Student: The target is the conjugal transfer protein TrbM from Morganellaceae, possibly just one domain of it, and the binder is a 75-residue minibinder.

Target sequence: MNRLLFTLFTMLTGLSFYASAEDELTGDTKLACEAILCLSTNTRPTECAPSIRKFFSIHASKPWKTIQERKKFLSLCPSSKDKGMPEYKDLLANNAEKCSPDELNRYLFERKTRRVNNKQVFYYRISNKLPSYCDVFYNHEYNDSKPRYVGSDEWIESYLWENNKGQYGHWK

Starting binder: QDDDDDDDEEEVLKLLRLIKLLKQSSSSKDGIEELANPLLREFEEEIERRKKKKKKKGRRRRDDDYDDYYRDYFN

This is the structural model for those sequences.
């Protein structure tokens, strides 16, 4: 009696745990596979929204923990021995956010000063040069999501920049 | 009981639909096919493994529905 109850409880708990994880994992497995596809393209139909939202909603207390958790999520999509897939998932987890247009526009923002008629004048721009780790990411054979730089990389006076009058160059 | 088989089939359909949309958008580039084909194959194999586990417990498998999905993807 106790052995049967213990075995059934252990089996049910084990099966329930595995079955629950497998059932939920089917949905999350699809989302992970969709995320890999959607993050690799610039064309993102509305069907991409759930997977993209899931991927970017993953945040931890430290940036490297965030990358680790995103890598775990992408790894729910079954790995294959086909060339480059495990390493490509790692590139996505590391680079999809920090190489995104929004993050490029923040990270590549530059300031300088010049003295004009004894007044200090501030100039702004967003660099049109990708970091090398973004070049590696966007040049991968599976990746077709490279952003475009739109406009000119000319230095713009800070007051024009803040008033949007210069229509400054940026990533898109 | 659980309707896990129906949920799994719906998830396969959603993934196939997304792959078709992405292929239409990038018809001039082969990269999406090289990425999508192994992902789809591995996903379908995982679903098949789960169905075999349920069939061992007496659940029925729907092989003909699976074949229809595959044919549509490659046409």
């Amino acid at each position: 009696m106790n052995r049967l109850l213990f075995t059934l409880f252990t089996m049910l708990t084990g099966l329930s745990f595995y079955a629950s994880a497998e059932d939920e994992l089917t949905g999350d497995t699809k989302l992970a596979c969709e995320a890999i596809l959607c993050l690799s393209t610039n064309t993102r139909p509305t069907e991409c929204a759930p997977s993209i939202r899931k991927f970017f909603s993953i945040h931890a207390s430290k940036p490297w923990k965030t990358i680790q958790e995103r890598k775990k999520f992408l790894s729910l999509c079954p790995s294959s021995k086909d060339k480059g897939m495990p390493e490509y998932k790692d590139l996505l987890a590391n680079n999809a956010e920090k190489c995104s247009p929004d993050e490029l526009n923040r990270y590549l923002f530059e300031r300088k000063t010049r003295r004009v008629n004894n007044k200090q004048v501030f100039y702004y721009r967003i660099s049109n040069k990708l970091p090398s780790y973004c070049d590696v990411f966007y040049n991968h054979e599976y990746n077709d999501s490279k952003p475009r730089y739109v406009g000119s990389d000319e230095w713009i006076e800070s007051y024009l920049w803040e008033n949007n009058k210069g229509q400054y160059g940026h990533w898109k | 009981q659980d309707d896990d088989d129906d949920d799994d089939e719906e998830e396969v359909l959603k993934l196939l639909r997304l792959i078709k949309l992405l292929k239409q958008s990038s018809s001039s580039k082969d990269g999406i096919e090289e990425l999508a084909n192994p992902l789809l194959r591995e996903f379908e194999e995982e679903i098949e493994r789960r169905k075999k586990k349920k069939k061992k417990k007496g659940r029925r498998r729907r092989d003909d529905d699976y074949d229809d999905y595959y044919r549509d993807y490659f046409n």

What is the site like?

Tutor: It centers on a helical stretch of the target, where nonpolar Cys33, Ile36 and Leu37 lie near charged Lys30 and Glu34. Around it are loops bearing Pro45, Pro78 to Ser80, and Glu141 to Asp144. The binder meets it with two helices joined by a short loop. Every structure and every effect on binding discussed here is a computed prediction, not a measurement.

Student: The first candidate mutates the binder with p.Leu21Ala and p.Gly31Thr. What happens?

Tutor: Predicted affinity rises, and this becomes the parent sequence, the basis for further mutations. In the first helix, Ala21 keeps leucine's contact with target Pro45 but leaves Glu47. In the second, Thr31 rests against target Tyr142, where glycine only grazed Glu141. The binder shifts, and its Leu18 gains target Leu37 and Cys48. Either mutation could be responsible.

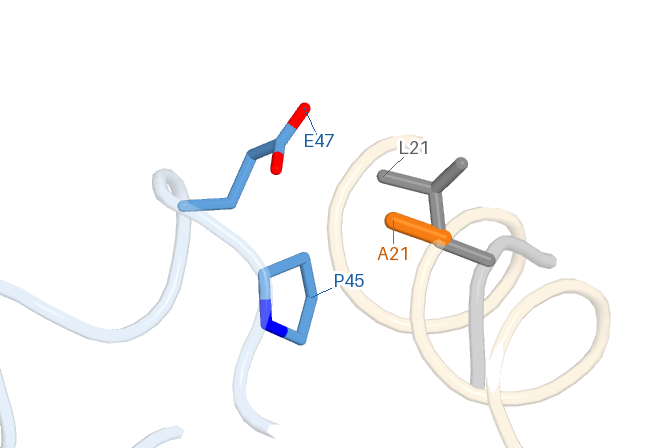
The p.Leu21Ala site beside target Pro45 and Glu47, with the old side chain gray, the new one orange and target residues blue. Here and below, any dashes link polar atoms that lie close in one sampled model; a bond that most other predictions lack is treated as absent in the text.

Student: What about p.Ile32Lys with p.Leu39Trp?

Tutor: That candidate is far less likely to bind, by the model, and has no reliable placement. In the parent sequence, Ile32 touches target Thr41, while Leu39 lies against Ile36, Leu37 and Met85. Tryptophan may be too bulky for that nonpolar patch, or lysine's charge unwelcome.

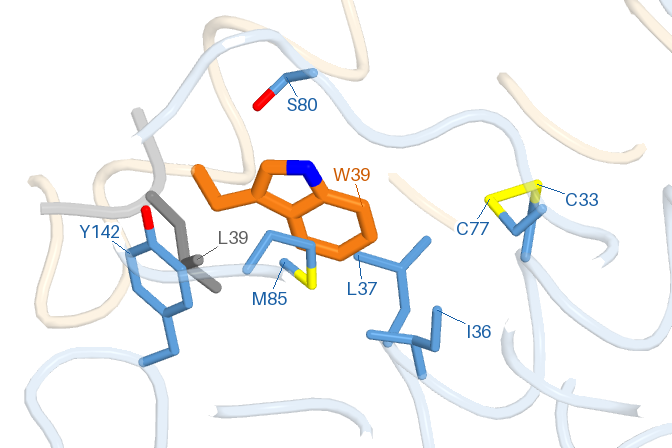
Binder p.Leu39Trp near target Ile36, Leu37 and Met85.

Student: And p.Leu22Val with p.Phe43Ser?

Tutor: Predicted affinity falls sharply, with no trustworthy complex to inspect. Binder Leu22 normally covers target Leu37 and Pro45, and Phe43 covers Thr29 and Lys30. Both replacements are smaller, so the likely cost is lost packing.

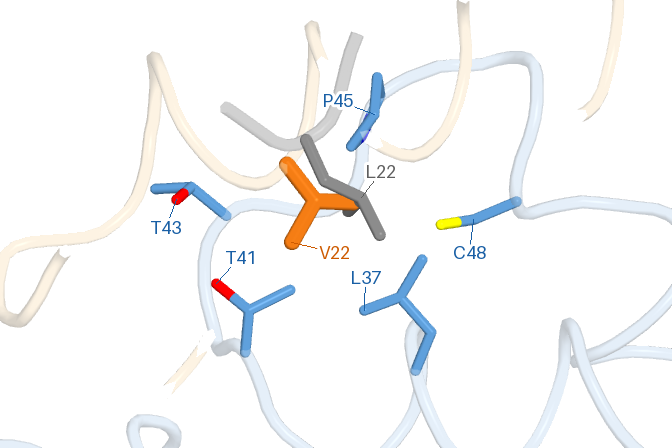
Binder p.Leu22Val near target Leu37 and Pro45.

Student: Next come p.Glu11Ser, p.Lys14Arg, p.Thr31His and p.Lys54Pro.

Tutor: The set is computed to be strongly unfavorable. Binder Glu11 gives up its salt bridge to target Lys30, and His31 loses threonine's hold on Tyr142. The binder docks differently, with Ser11 and Arg14 bonding to target Asp144. Position 54 has no steady contact either way, though proline could disturb its helix.

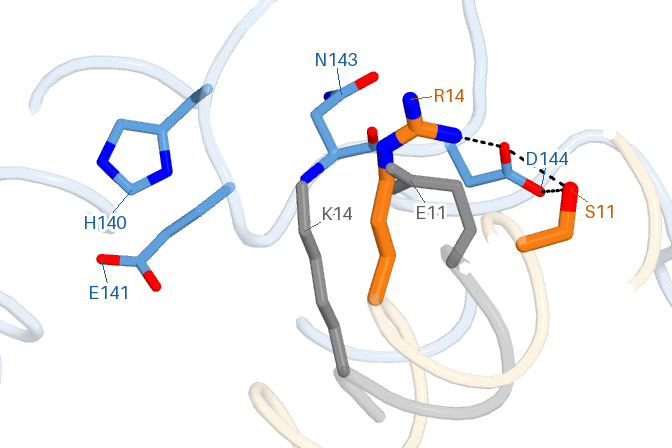
Binder p.Lys14Arg and p.Glu11Ser near target Asn143 and Asp144, with the old binder overlaid on the new pose.

Student: How do p.Asp3Glu, p.Ser25Ala, p.Ser28Tyr and p.Glu42Ala fare?

Tutor: This candidate is predicted to bind much more weakly. Ala25 loses serine's hydrogen bonds to target Thr43, and Ala42 still touches Pro78 and Ser79 but no longer Ser80. Tyr28 settles against target Asp144, while position 3 stays off the interface. The pose also moves, making the blame hard to place.

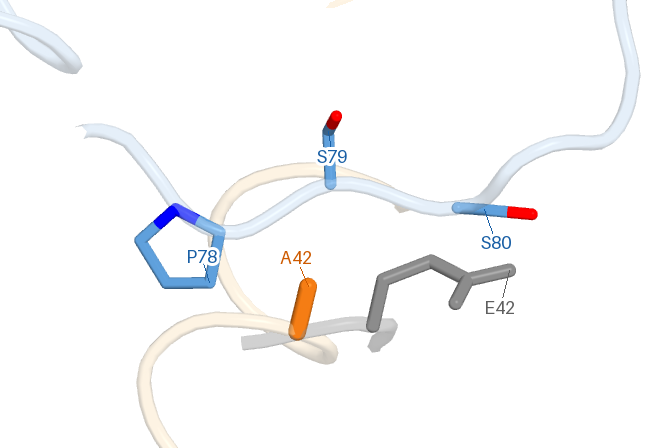
Binder p.Glu42Ala beside target Pro78, Ser79 and Ser80.

Student: Suppose we take p.Asp7Asn, p.Glu34Asp and p.Glu42Tyr.

Tutor: Predicted affinity falls steeply. Tyr42 hydrogen-bonds to target Glu24 and keeps Pro78, but abandons Ser79 and Ser80. Asn7 and Asp34 only brush the target. As the binder shifts, its Leu39 leaves target Ile36 and Met85, which may cost more than the new bond supplies.

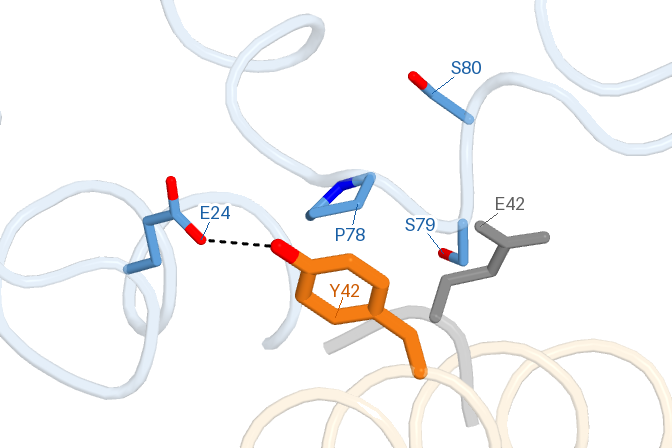
Binder p.Glu42Tyr with target Glu24, Pro78, Ser79 and Ser80.

Student: What of p.Asp8Arg, p.Leu15Ile, p.Leu18Phe and p.Lys54Gln?

Tutor: Together they are computed to be highly unfavorable, leaving the binder's position uncertain. In the parent sequence, Leu18 nestles among target Glu34, Leu37, Cys38, Glu47 and Cys48, while the other three positions make little or no contact. A rigid phenyl ring may not fit there, though that is an inference.

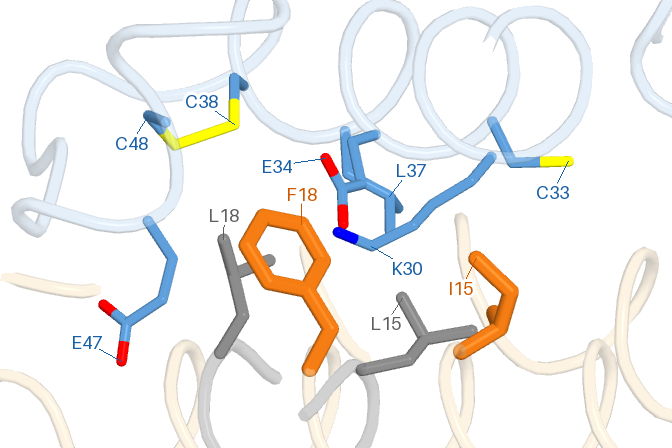
Binder p.Leu18Phe and p.Leu15Ile near target Glu34, Leu37, Cys38 and Cys48.

Student: Now p.Ser25Ala, p.Lys29Ser, p.Pro38Ile and p.Leu39Ile?

Tutor: This one is predicted to bind more tightly and becomes the parent sequence. Ser29, in the connecting loop, hydrogen-bonds to target Asp144, and Ile38 reaches Asp82 and Tyr142; neither predecessor had a steady partner. Ile39 keeps target Ile36 and Leu37, trading Met85 for Cys33. With a shift in pose, binder Thr31 and Ile32 gain contacts too. Removing proline may also steady the helix. Ala25 again drops the bonds to target Thr43, so they appear dispensable here.

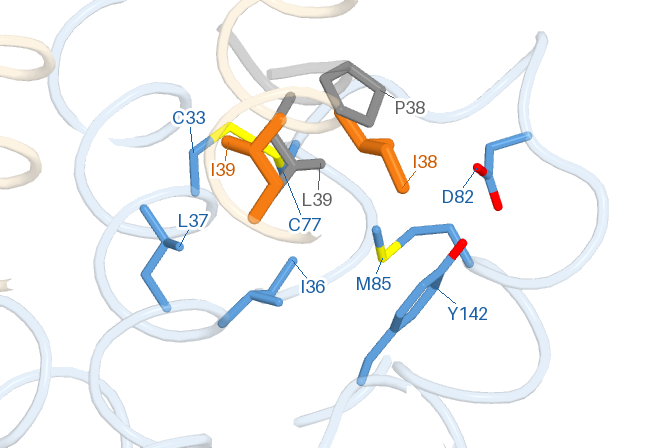
Binder p.Leu39Ile and p.Pro38Ile with target Cys33, Ile36, Leu37, Asp82 and Tyr142.

Student: From there, what do p.Glu11Trp, p.Ile32Thr and p.Glu42Ala do?

Tutor: They make the binder less likely to bind, by the model. Trp11 keeps target Lys30 and exchanges Thr26 for Cys33. Thr32 retains Thr41 but loses Ser40 and Asp144. Ala42 cannot make glutamate's hydrogen bonds to the backbone of target Ser80 and Lys81, a plausible part of the loss.

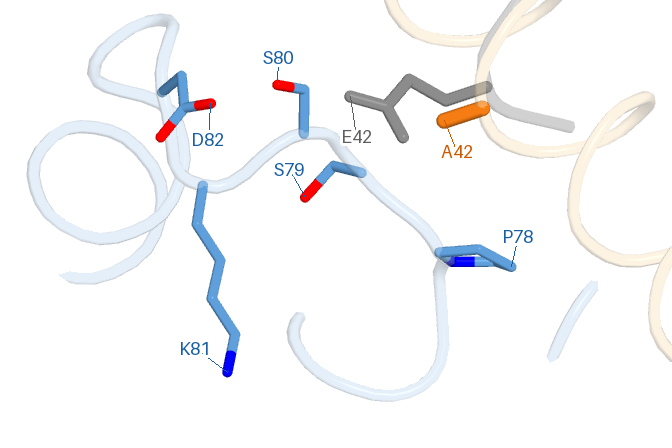
Binder p.Glu42Ala beside the target stretch from Pro78 to Asp82.

Student: And p.Ser26Gln with p.Glu42Tyr?

Tutor: Predicted affinity falls. Gln26 forms hydrogen bonds to target Thr41 and Asp144, where serine only skimmed Thr43. Tyr42 bonds to target Asp82 but forfeits the backbone bonds to Ser80 and Lys81. A carboxylate may suit that backbone better, and added hydrogen bonds are no guarantee of improvement.

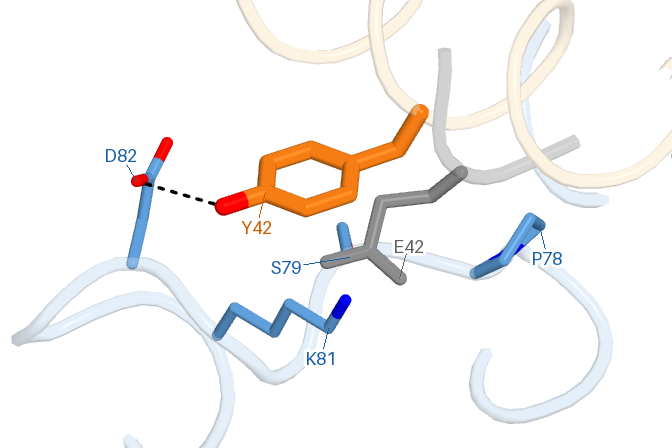
Binder p.Glu42Tyr near target Pro78, Ser79, Lys81 and Asp82, with the old binder superimposed on the new pose.

Student: How about p.Lys14Arg and p.Phe43Asn?

Tutor: The pair is computed to be unfavorable. Arg14 turns from target Lys30 to form a salt bridge with Glu34. Asn43, however, loses the ring's packing against Thr29 and Lys30. Phenylalanine probably covers the hydrocarbon parts of those target side chains as a small polar residue cannot.

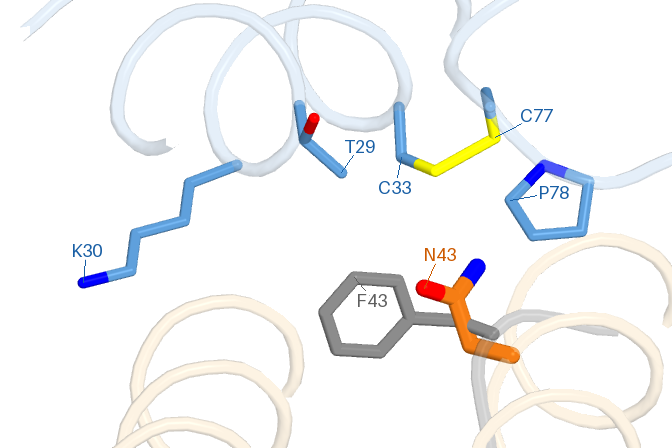
Binder p.Phe43Asn near target Thr29, Lys30 and Cys33.

Student: Then p.Asp8Glu, p.Leu15Tyr, p.Leu18Gln and p.Glu42Gln?

Tutor: The model makes this candidate much less likely to bind. Gln18 swaps leucine's snug seat around target Leu37 and Cys38 for a hydrogen bond to Lys30, and Gln42 loses the backbone bonds. Glu8 sits near the like charge of target Glu22. Tyr15 gains packing against Lys30 and Cys33, but the pose shifts and binder Ile19 leaves target Leu37.

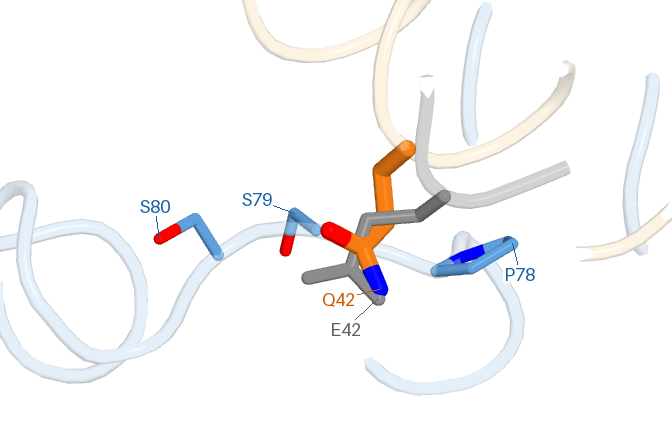
Binder p.Glu42Gln beside target Pro78, Ser79 and Ser80, with the old binder placed on the new pose.

Student: What follows from p.Glu11Gln, p.Lys14Tyr, p.Ala36Val and p.Ile38His?

Tutor: A large fall in predicted affinity. Gln11 stays by target Lys30 without a complementary charge. Tyr14 bonds to the backbone of target Glu47 and His38 to Tyr142, while Val36, like alanine, scarcely meets Leu37. The binder moves, pulling its Ile32 off target Ser40 and Asp144 and its Phe43 off Thr29, perhaps outweighing those gains.

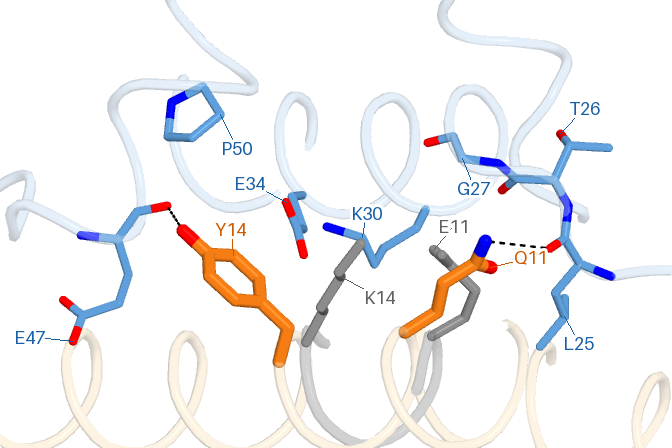
Binder p.Glu11Gln and p.Lys14Tyr near target Lys30, Glu34 and Glu47, with the old binder overlaid on the new pose.

Student: Consider p.Ser26Asp, p.Thr31Trp, p.Ile39Glu and p.Glu46Asn.

Tutor: That binder is predicted to bind far more weakly, and no dependable pose emerges. Glu39 would put a charge against target Cys33, Ile36 and Leu37, and Trp31 could crowd the space threonine fills beside Tyr142 to Asp144. The parent sequence's contact between Glu46 and target Pro78 is also at stake, whereas Ser26 has little to lose.

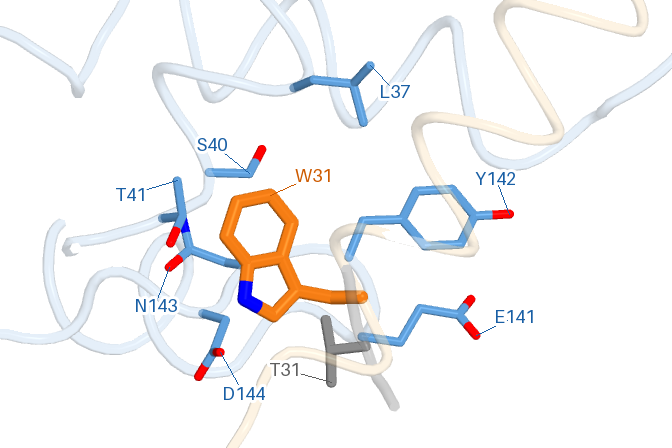
Binder p.Thr31Trp near target Tyr142, Asn143 and Asp144, with the variant laid onto the earlier design's pose.

Student: What about p.Asp7Glu, p.Asp8Leu and p.Glu42Asp?

Tutor: These are computed to be favorable, giving a new parent sequence. Leu8 packs against target Thr26, which aspartate hardly reached. Asp42 touches less of the target than glutamate did, but keeps a carboxylate and the bond to Ser80's backbone. Glu7 remains near the like-charged target Asp23, and binder Arg50 gains a hydrogen bond to Thr29. No single mutation can take the credit.

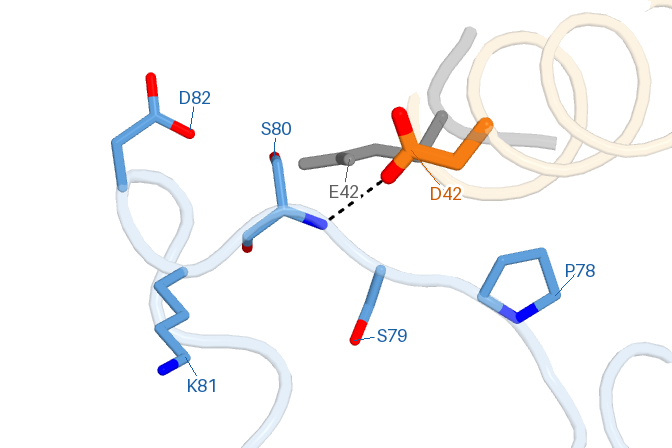
Binder p.Glu42Asp beside target Ser79, Ser80 and Lys81.

Student: And p.Glu11Gln with p.Phe43Ser?

Tutor: Predicted affinity falls a long way. Gln11 keeps target Lys30 but trades Thr26 for Asp28, and Ser43 loses Thr29 and Lys30. Binder Leu8 also leaves target Thr26, and Arg50 loses its bonds to Thr26 and Thr29, suggesting that this whole side of the interface loosens.

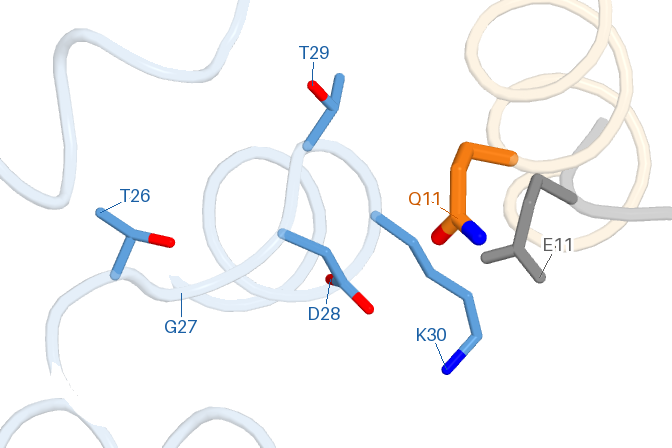
Binder p.Glu11Gln near target Thr26, Asp28 and Lys30.

Student: Which design comes out best overall?

Tutor: The one combining p.Asp7Glu, p.Asp8Leu, p.Leu21Ala, p.Ser25Ala, p.Lys29Ser, p.Gly31Thr, p.Pro38Ile, p.Leu39Ile and p.Glu42Asp. It is predicted to bind much more tightly than the starting binder, with a confidently modelled interface.

Its sequence is: QDDDDDELEEEVLKLLRLIKALKQASSSSDTIEELANIILRDFEEEIERRKKKKKKKGRRRRDDDYDDYYRDYFN

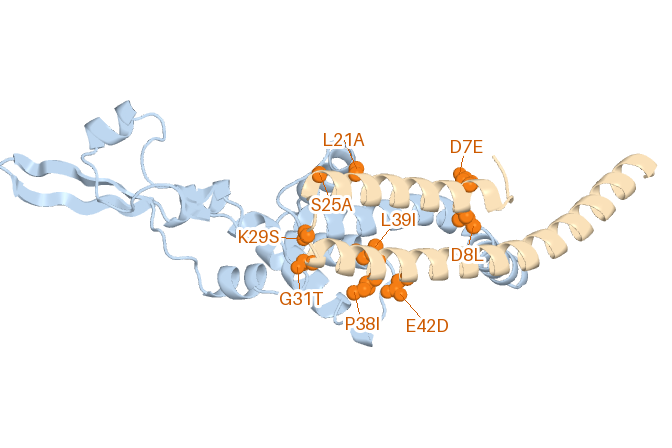
The whole final complex, with the target pale blue, the binder pale orange and side chains that differ from the start as orange spheres.

Student: So what does this target want from a binder?

Tutor: The predictions favor aliphatic side chains around target Leu37, supplied by binder Leu18, Ile19, Leu22, Leu35 and Ile39. Beside them, they favor Phe43 over target Thr29 and Lys30, Glu11 near Lys30, and Leu8 against Thr26. Along the target stretch from Tyr142 to Asp144, they favor compact Ser29 and Thr31, with isoleucine at 32 and 38. Binder position 42 does best with an acid that can bond to the backbone at target Ser80, and alanine suffices at 21 and 25.

They disfavor large rings at binder positions 18, 31 and 39, polar replacements at 18, 32, 39 and 43, and losing the negative charge at 11 or 42. Since every candidate carries several mutations, these are inferences from recurring patterns. The broadest is that a new hydrogen bond or salt bridge seldom seems to repay the loss of established packing.